Target, a histidine kinase from Roseobacteraceae (possibly one domain of it): MTKVLICEDEALVALDLQMILEDAGFDVVGSYPSVSKAMSALALMKPDLAVLDVRLADGEVFPVADQLKEMGVGIIFHSGHLVKGDITNTFPDAECCMKPVAPGTLIGALKRLQTLDPALPG

Starting binder, a nanobody (VHH) of 116 residues: QVQLVESGGGLVQPRGSLRLSCAASGFTEKPFGMSWYRQAPGKEREMVSTILILVGFANYSDSVKGRFTISRDNAKNTVYLHMNSLKPEDTAVYYCNAQSRRENPWGQGTQVTVSS

Backbone model:
């Protein structure tokens, strides 16, 4: 199963994202409300893909996104107010989805990331 | 050819200190993480500490928190394990492991012995 990490500080949004992904056949390996908790998880494991809210409990997600990029993890940003130009320049291979995201839009973005990375297992 | 070379092991008295080093070379892709594991006689290999190379974020097993510190020198492609307040229970072979996108090699290990 393709492993997905979630960064989202609103518990109901995180639960909704997890349910959408699990129903679609993804393995949600964790959901983290903060940069510090996400970094702790990444020190112990590597996901295949990540769904990231831009704002978390202890700051913006970009240090986590930088680490995920270094690890070769596919990234979806999921936010209400994206600064598209800055994100596109720094993370040219990332998908961006505006909140609220329809489940089909989220799953489509994840599947596009899977086809771009041949190292990702079915 | 990927190489991880550990050094700094030895015999030390309880409550003593040691610094282990792990020098990395020969990677086709730079590691994003480096870890220390240890294996005591008759036990399974266990994680001691891990560091994310880019951001410097570190994680520790509960048995070593507050006593051990992992650090990096990116210019030398080297990771250190600073071990303080050593206990006989820390006696083990310590192994370095690197995480990259395609290669997760191990070093040959370095012995740490804490006398009673």
């Amino acid at each position: 199963m393709t492993k997905v990490l979630i960064c989202e500080d609103e518990a109901l949004v995180a639960l909704d994202l997890q349910m959408i992904l699990e129903d679609a056949g993804f393995d949600v390996v964790g959901s983290y409300p903060s940069v510090s908790k996400a970094m702790s998880a990444l020190a112990l494991m590597k996901p295949d893909l990540a769904v990231l809210d831009v704002r978390l409990a202890d700051g913006e997600v970009f240090p986590v996104a930088d680490q995920l990029k270094e690890m070769g993890v596919g990234i979806i940003f999921h936010s209400g107010h994206l600064v598209k130009g800055d994100i596109t320049n720094t993370f040219p291979d990332a998908e961006c989805c505006m909140k609220p995201v329809a489940p089909g839009t989220l799953i489509g973005a994840l599947k596009r990331l899977q086809t771009l990375d041949p190292a990702l297992p079915g | 050819q990927v190489q991880l070379v550990e050094s700094g092991g030895g015999l030390v008295q309880p409550r003593g200190s040691l610094r282990l080093s792990c020098a990395a070379s020969g990677f086709t892709e730079k590691p994003f993480g480096m870890s220390w594991y240890r294996q005591a006689p008759g036990k399974e290999r266990e994680m001691v500490s891990t560091i994310l190379i880019l951001v410097g974020f570190a994680n520790y097993s509960d048995s070593v928190k507050g006593r051990f510190t992992i650090s990096r020198d990116n210019a030398k492609n080297t990771v250190y394990l600073h071990m303080n307040s050593l206990k006989p229970e820390d006696t083990a072979v310590y192994y370095c492991n690197a995480q990259s996108r395609r290669e997760n090699p191990w070093g040959q290990g370095t012995q740490v012995t804490v006398s009673s």

The binder's residues are counted straight along the chain shown, not by an antibody numbering scheme. Every structure and every outcome below comes from computer prediction; nothing here was measured in a laboratory.

The site lies on two helical stretches of the target and the loops beside them. One stretch offers Met39, Ser40, Leu42, Ala43 and Leu44, followed by loop residues Met45 and Lys46. The other offers Asp66, Gln67, Lys69, Glu70 and Met71, followed by Gly72. It is a mixed surface: greasy patches, charged side chains and exposed backbone.

In the starting model, the binder's CDR2 supplies most of the contacts. Its Thr50, Leu52, Leu54, Val55 and Phe57 lie against the target. Phe32 in CDR1 sits against target Lys46 and Met71, while Arg101 in CDR3 hydrogen-bonds to the backbone of target Lys69 and rests against Met71 and Gly72.

Each trial changes one binder residue in the parent, the best-ranked design so far. Try to answer each question before reading on.

**Trial 1: p.Phe57Val**

Phe57, in CDR2, lies against target Met39 and Ser40. What happens when this large aromatic ring gives way to a small, branched, greasy side chain?

Prediction: The substitution ranks better, and the variant becomes the new parent. Val57 keeps its contact with Met39 but loses the one with Ser40. Elsewhere, the binder's Thr50 gains a hydrogen bond to the backbone of target Ala43. A smaller side chain may simply suit this spot, since greasy contact with Met39 survives without the ring.

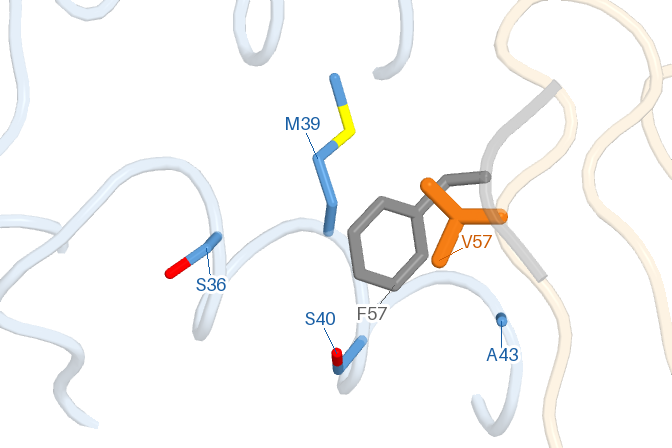
p.Phe57Val in close-up, with the old side chain in gray, the new one in orange and target residues Ser36, Met39, Ser40 and Ala43 in blue. Dashes in these pictures mark polar contacts in a single prediction; some don't hold up in repeat predictions, and the text doesn't count them.

**Trial 2: p.Gly33Arg**

Gly33, in CDR1, has no side chain and makes no steady contact with the target. Can a long, positively charged residue find something to do here?

Prediction: Computed binding goes up, and Arg33 is carried forward in the parent. The new side chain hydrogen-bonds to the backbone of target Leu42 and Met45 and lies against Ala43 and Met45. Arg101 gives up its contact with Met71 in the same model. The likely gain is reach plus hydrogen-bonding ability, neither of which glycine's side chain can offer.

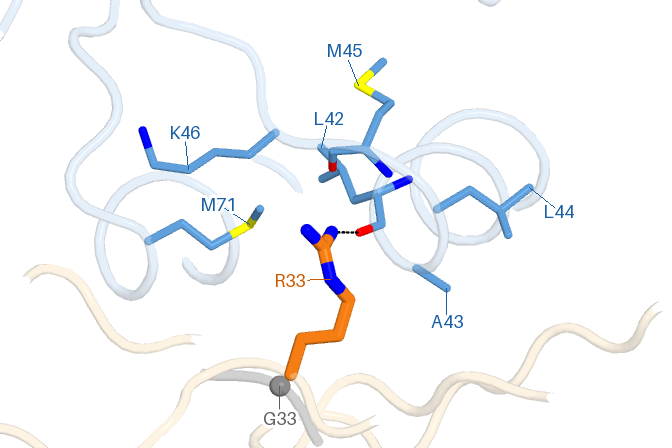
p.Gly33Arg in close-up, with target residues Leu42, Ala43, Leu44, Met45, Lys46 and Met71.

**Trial 3: p.Glu29Leu**

Glu29 is also in CDR1, but it has no steady contact with the target. Does exchanging its negative charge for a greasy side chain matter?

Prediction: The two designs rank about level, so the parent stays as it was. Leu29 makes no steady target contact either. With neither residue engaged, a flat result is unsurprising.

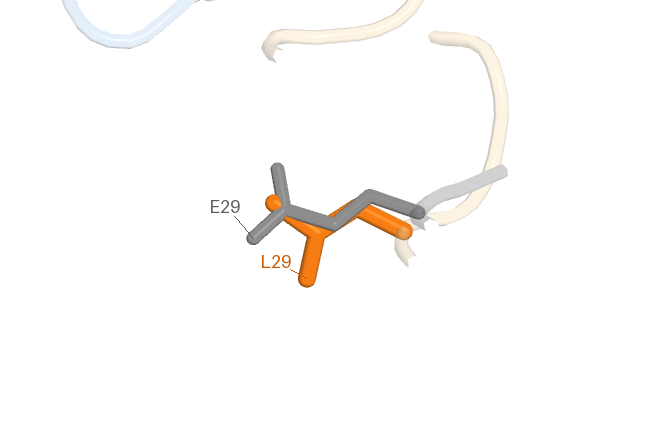
p.Glu29Leu in close-up; no target residue is near enough to be drawn.

**Trial 4: p.Phe32Val**

Phe32, in CDR1, rests against target Lys46 and Met71. Would a smaller greasy residue serve as well as the aromatic ring?

Prediction: This variant ranks far worse, and Phe32 stays in the parent. The model cannot place the altered binder with confidence, so no replacement contacts can be read. Valine is still greasy but lacks the ring and its bulk, and losing these is the probable cause.

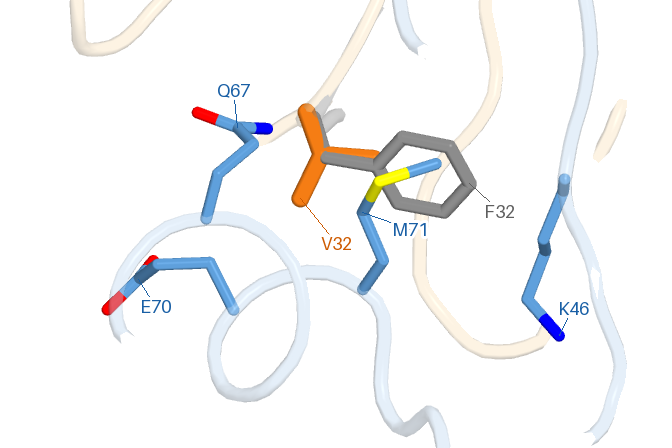
p.Phe32Val in close-up, with target residues Lys46, Gln67, Glu70 and Met71.

**Trial 5: p.Arg101Pro**

In the parent, Arg101 of CDR3 hydrogen-bonds to the backbone of target Lys69 and Glu70 and sits against Gly72. What if a compact, uncharged proline takes its place?

Prediction: Computed binding goes down, and the parent is unchanged. Pro101 makes only faint contact with Glu70 and Met71. Phe32 picks up a contact with Glu70, but Arg33 loses its contact with Met45. Proline's side chain cannot form hydrogen bonds, which probably explains much of the drop.

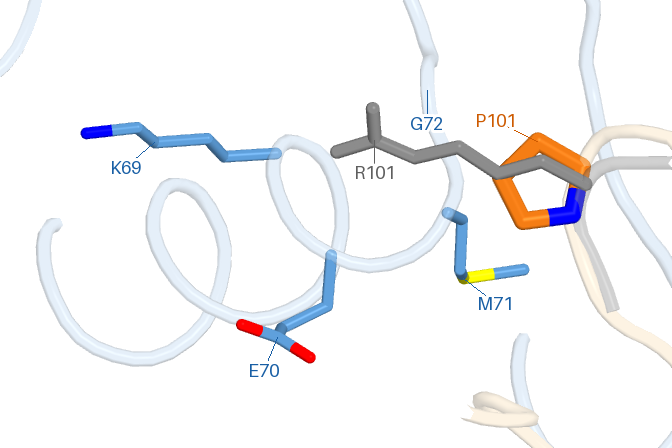
p.Arg101Pro in close-up, with target residues Lys69, Glu70, Met71 and Gly72.

**Trial 6: p.Leu52His**

Leu52, in CDR2, nestles against target Leu42, Ala43 and Gln67. Can a polar ring replace its greasy side chain?

Prediction: Far worse is the ranking, and Leu52 remains in the parent. The model gives no trustworthy placement for this variant, so His52's contacts stay unknown. A plausible reason is that histidine is more polar than leucine and suits a largely greasy setting less well.

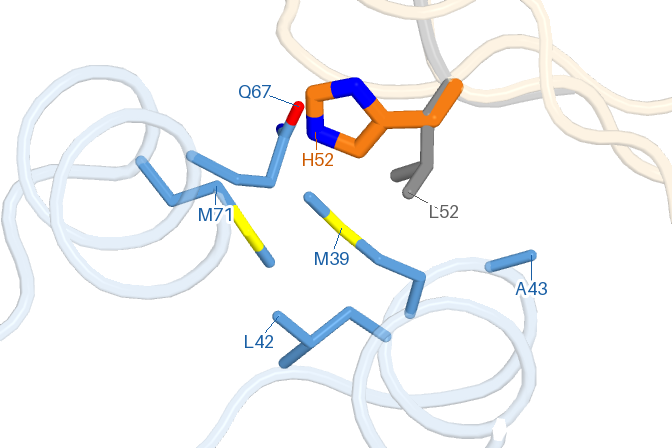
p.Leu52His, with the variant laid onto the parent's pose, near target residues Met39, Leu42, Ala43, Gln67 and Met71.

**Trial 7: p.Gln99Glu**

Gln99, in CDR3, only grazes target Lys46. The substitution keeps nearly the same size but adds a negative charge. Does that register?

Prediction: It ranks better, and Glu99 joins the parent. The contact itself looks the same as before: a light touch on Lys46. Opposite charges attract, so Glu99 may be favored by the nearby lysine, though the model shows no salt bridge to confirm it.

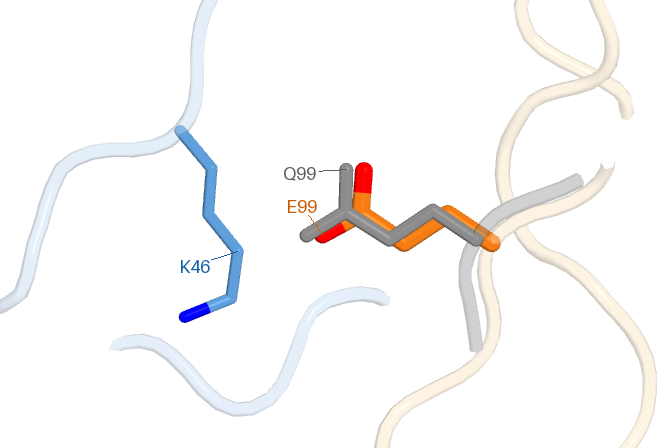
p.Gln99Glu in close-up, with target residue Lys46.

**Trial 8: p.Arg33Lys**

Arg33 hydrogen-bonds to the backbone of target Leu42 and Met45 and lies against Ala43 and Met45. Is another long, positively charged side chain an adequate stand-in?

Prediction: The lysine variant ranks worse, so the parent keeps Arg33. Lys33 hydrogen-bonds to the backbone of Leu42 and Ala43 and still lies against Ala43, but its link to Met45 is gone. Positive charge alone does not seem to be enough; arginine's larger hydrogen-bonding group probably helps it hold both places.

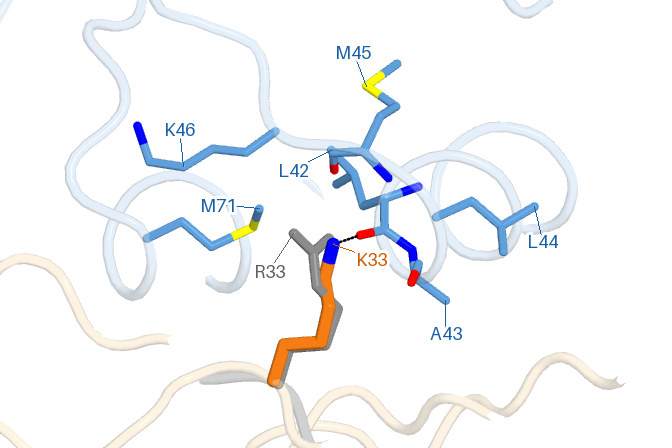
p.Arg33Lys in close-up, with target residues Leu42, Ala43, Leu44, Met45, Lys46 and Met71.

**Trial 9: p.Leu54Phe**

Leu54, in CDR2, sits against target Asp66, Gln67 and Glu70. Would a bulkier, aromatic side chain cover this patch?

Prediction: Computed binding falls a long way, and the parent stands. Phe54 keeps only a slight contact with Gln67, and Arg33 loses its contact with Met45. The neighbors here are polar or charged, and phenylalanine offers them neither charge nor hydrogen bonds, which may be part of the problem.

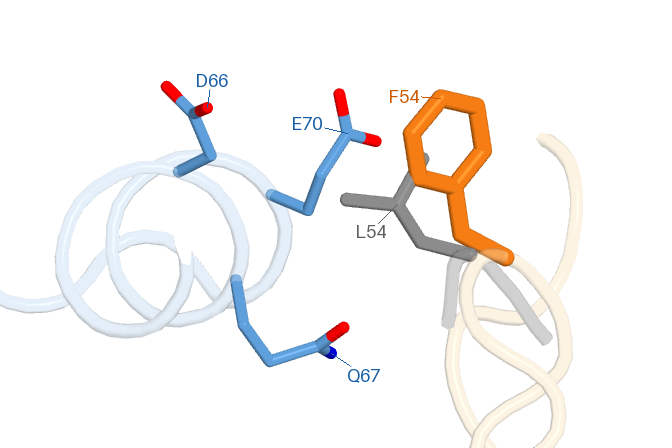
p.Leu54Phe in close-up, with target residues Asp66, Gln67 and Glu70.

**Trial 10: p.Leu52Ser**

Back to Leu52, which in the current parent touches target Met39 as well as Leu42, Ala43 and Gln67. What does a small, polar side chain do in its place?

Prediction: Serine ranks far worse here, and Leu52 is retained. Again the model finds no reliable placement, so there are no new contacts to describe. Serine is both smaller and more polar than leucine, and probably cannot supply the same greasy contact.

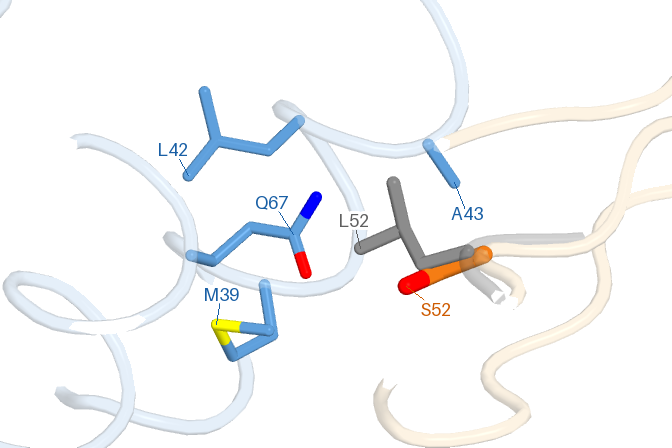
p.Leu52Ser in close-up, with target residues Met39, Leu42, Ala43 and Gln67.

**Trial 11: p.Phe32Leu**

Phe32 still rests against target Lys46 and Met71. Leucine is larger than the valine tried earlier, though it also lacks a ring. Is the extra size sufficient?

Prediction: No; the design ranks far worse, and the parent does not change. Leu32 does reach Met71, and Glu70 too, but it no longer meets Lys46. Losses spread into CDR2: Leu52 drops Met39, and Leu54 drops Asp66 and Gln67. Together with the valine result, this suggests that the aromatic ring matters here, not just greasiness.

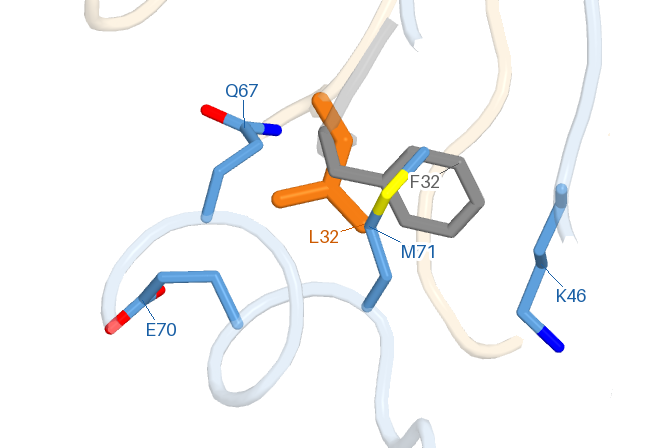
p.Phe32Leu in close-up, with target residues Lys46, Gln67, Glu70 and Met71.

**Trial 12: p.Leu52Ile**

Leu52 meets target Met39, Leu42, Ala43 and Gln67. Isoleucine has the same number of atoms and is just as greasy, but branches at a different point. Does so fine a difference count?

Prediction: Computed binding drops sharply, and leucine stays. Yet Ile52 touches the same four residues; the only listed loss is Leu54's contact with Asp66. These contacts do not explain so large a fall. Side-chain shape may be involved, but that remains a guess.

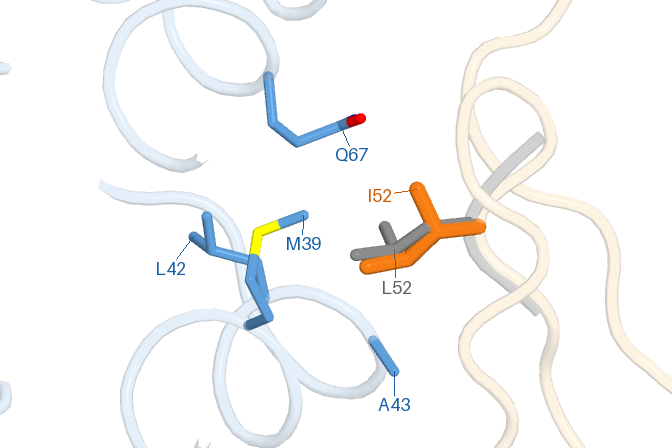
p.Leu52Ile in close-up, with target residues Met39, Leu42, Ala43 and Gln67.

**Trial 13: p.Thr50Glu**

Thr50, in CDR2, hydrogen-bonds to the backbone of target Ala43. Can a longer, negatively charged side chain take over?

Prediction: The variant ranks far worse than the parent, which keeps Thr50. Glu50 comes only loosely near Ala43 and Leu44, without the hydrogen bond. Phe32 gains Glu70, while Leu52 loses Met39. Glutamate's extra size and charge are probably a poor match for a spot beside small, greasy Ala43.

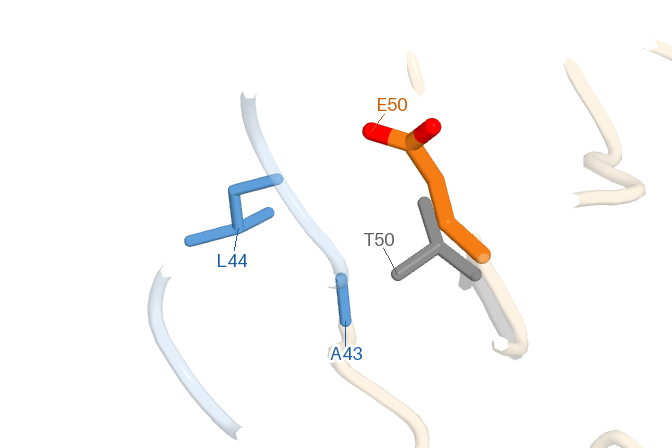
p.Thr50Glu in close-up, with target residues Ala43 and Leu44.

**Trial 14: p.Arg33Ser**

Arg33 holds the backbone of target Leu42 and Met45 and lies against Ala43 and Met45. Serine can also form hydrogen bonds, but it is much shorter. Is that enough?

Prediction: Computed binding is much reduced, so Arg33 stays. Ser33 has no steady contact with the target, although Thr50 now lies against Ala43. Serine is probably too short to replace what arginine does.

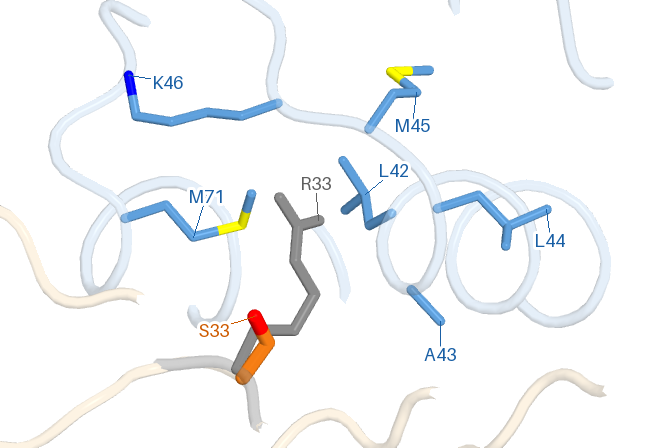
p.Arg33Ser in close-up, with target residues Leu42, Ala43, Leu44, Met45, Lys46 and Met71.

**Trial 15: p.Leu54Arg**

Leu54 touches target Asp66, Gln67 and Glu70, two of them acidic. What does a long, positively charged side chain make of this patch?

Prediction: Ranking is essentially unchanged, and the parent keeps leucine. Arg54 forms a salt bridge with Glu70 and lies against it, but the contacts with Asp66 and Gln67 disappear. Phe32 gains Glu70, and Leu52 loses Met39. The new charge pairing may roughly offset the lost contacts.

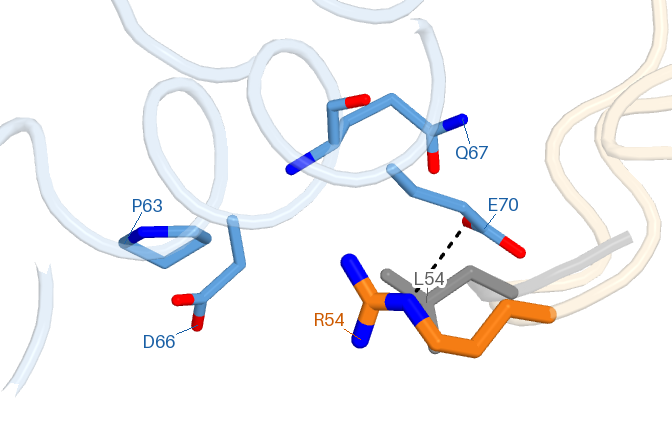
p.Leu54Arg in close-up, with target residues Pro63, Asp66, Gln67 and Glu70.

**Trial 16: p.Arg33Phe**

Arg33 combines hydrogen bonds to the backbone of target Leu42 and Met45 with contact against Ala43 and Met45. Could a large aromatic residue succeed through greasy contact alone?

Prediction: It ranks far worse, leaving the parent intact. Phe33 does settle against Met45 and Met71, but both hydrogen bonds vanish, and Leu54 loses Asp66. Phenylalanine's side chain cannot make those bonds, which is the likeliest reason.

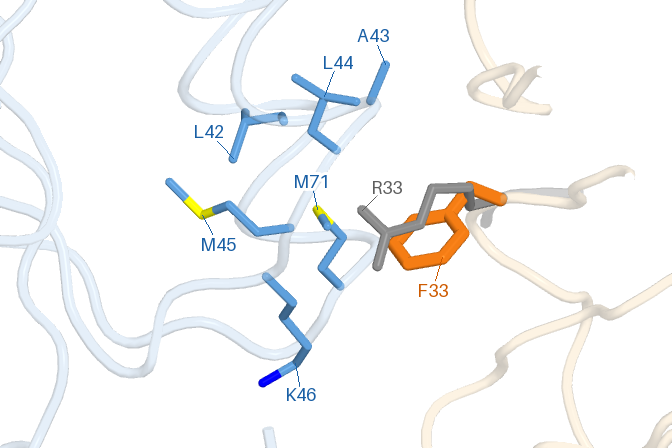
p.Arg33Phe in close-up, with target residues Leu42, Ala43, Leu44, Met45, Lys46 and Met71.

**The best design and what this target wants**

The best-ranked design carries three substitutions: p.Phe57Val, p.Gly33Arg and p.Gln99Glu. It ranks far better than the starting binder, and its modelled interface is confident. Whether it binds in reality is unknown.

Best design: QVQLVESGGGLVQPRGSLRLSCAASGFTEKPFRMSWYRQAPGKEREMVSTILILVGVANYSDSVKGRFTISRDNAKNTVYLHMNSLKPEDTAVYYCNAESRRENPWGQGTQVTVSS

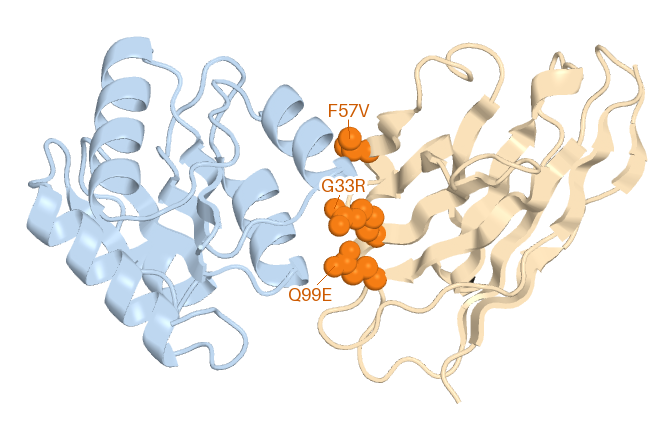
The whole complex, with the target in pale blue, the binder in pale orange and the side chains that differ from the start as orange spheres.

The predictions favor a binder that joins greasy contact to well-placed hydrogen bonds. At position 32 they favor phenylalanine, against target Lys46 and Met71; the smaller, ring-free valine and leucine both fall far behind. At position 52 they favor leucine in particular. Polar histidine and serine fail there, and so does isoleucine, for reasons the contacts leave open.

Position 33 calls for arginine, which reaches the backbone of target Leu42 and Met45. Lysine is a weaker substitute, while serine and phenylalanine are much poorer. Arg101 likewise appears to earn its place by bonding to the backbone of Lys69 and Glu70; proline, the one alternative tried, ranks worse. Thr50 suits the backbone of Ala43, where bulky, charged glutamate does not.

Position 54 is more tolerant, but not freely so: leucine and arginine rank level beside Asp66, Gln67 and Glu70, whereas phenylalanine does badly. Position 57 favors small, greasy valine over phenylalanine near Met39. Glutamate at 99 is favored near Lys46, though its contact is slight and the reason uncertain.

Val55, against Met39, and Asn59, which hydrogen-bonds to the backbone of Ser40 and touches Leu44, also belong to the final interface. Neither was varied, so their importance is untested. Position 29 appears to lie outside the contact area, and its one substitution changes little.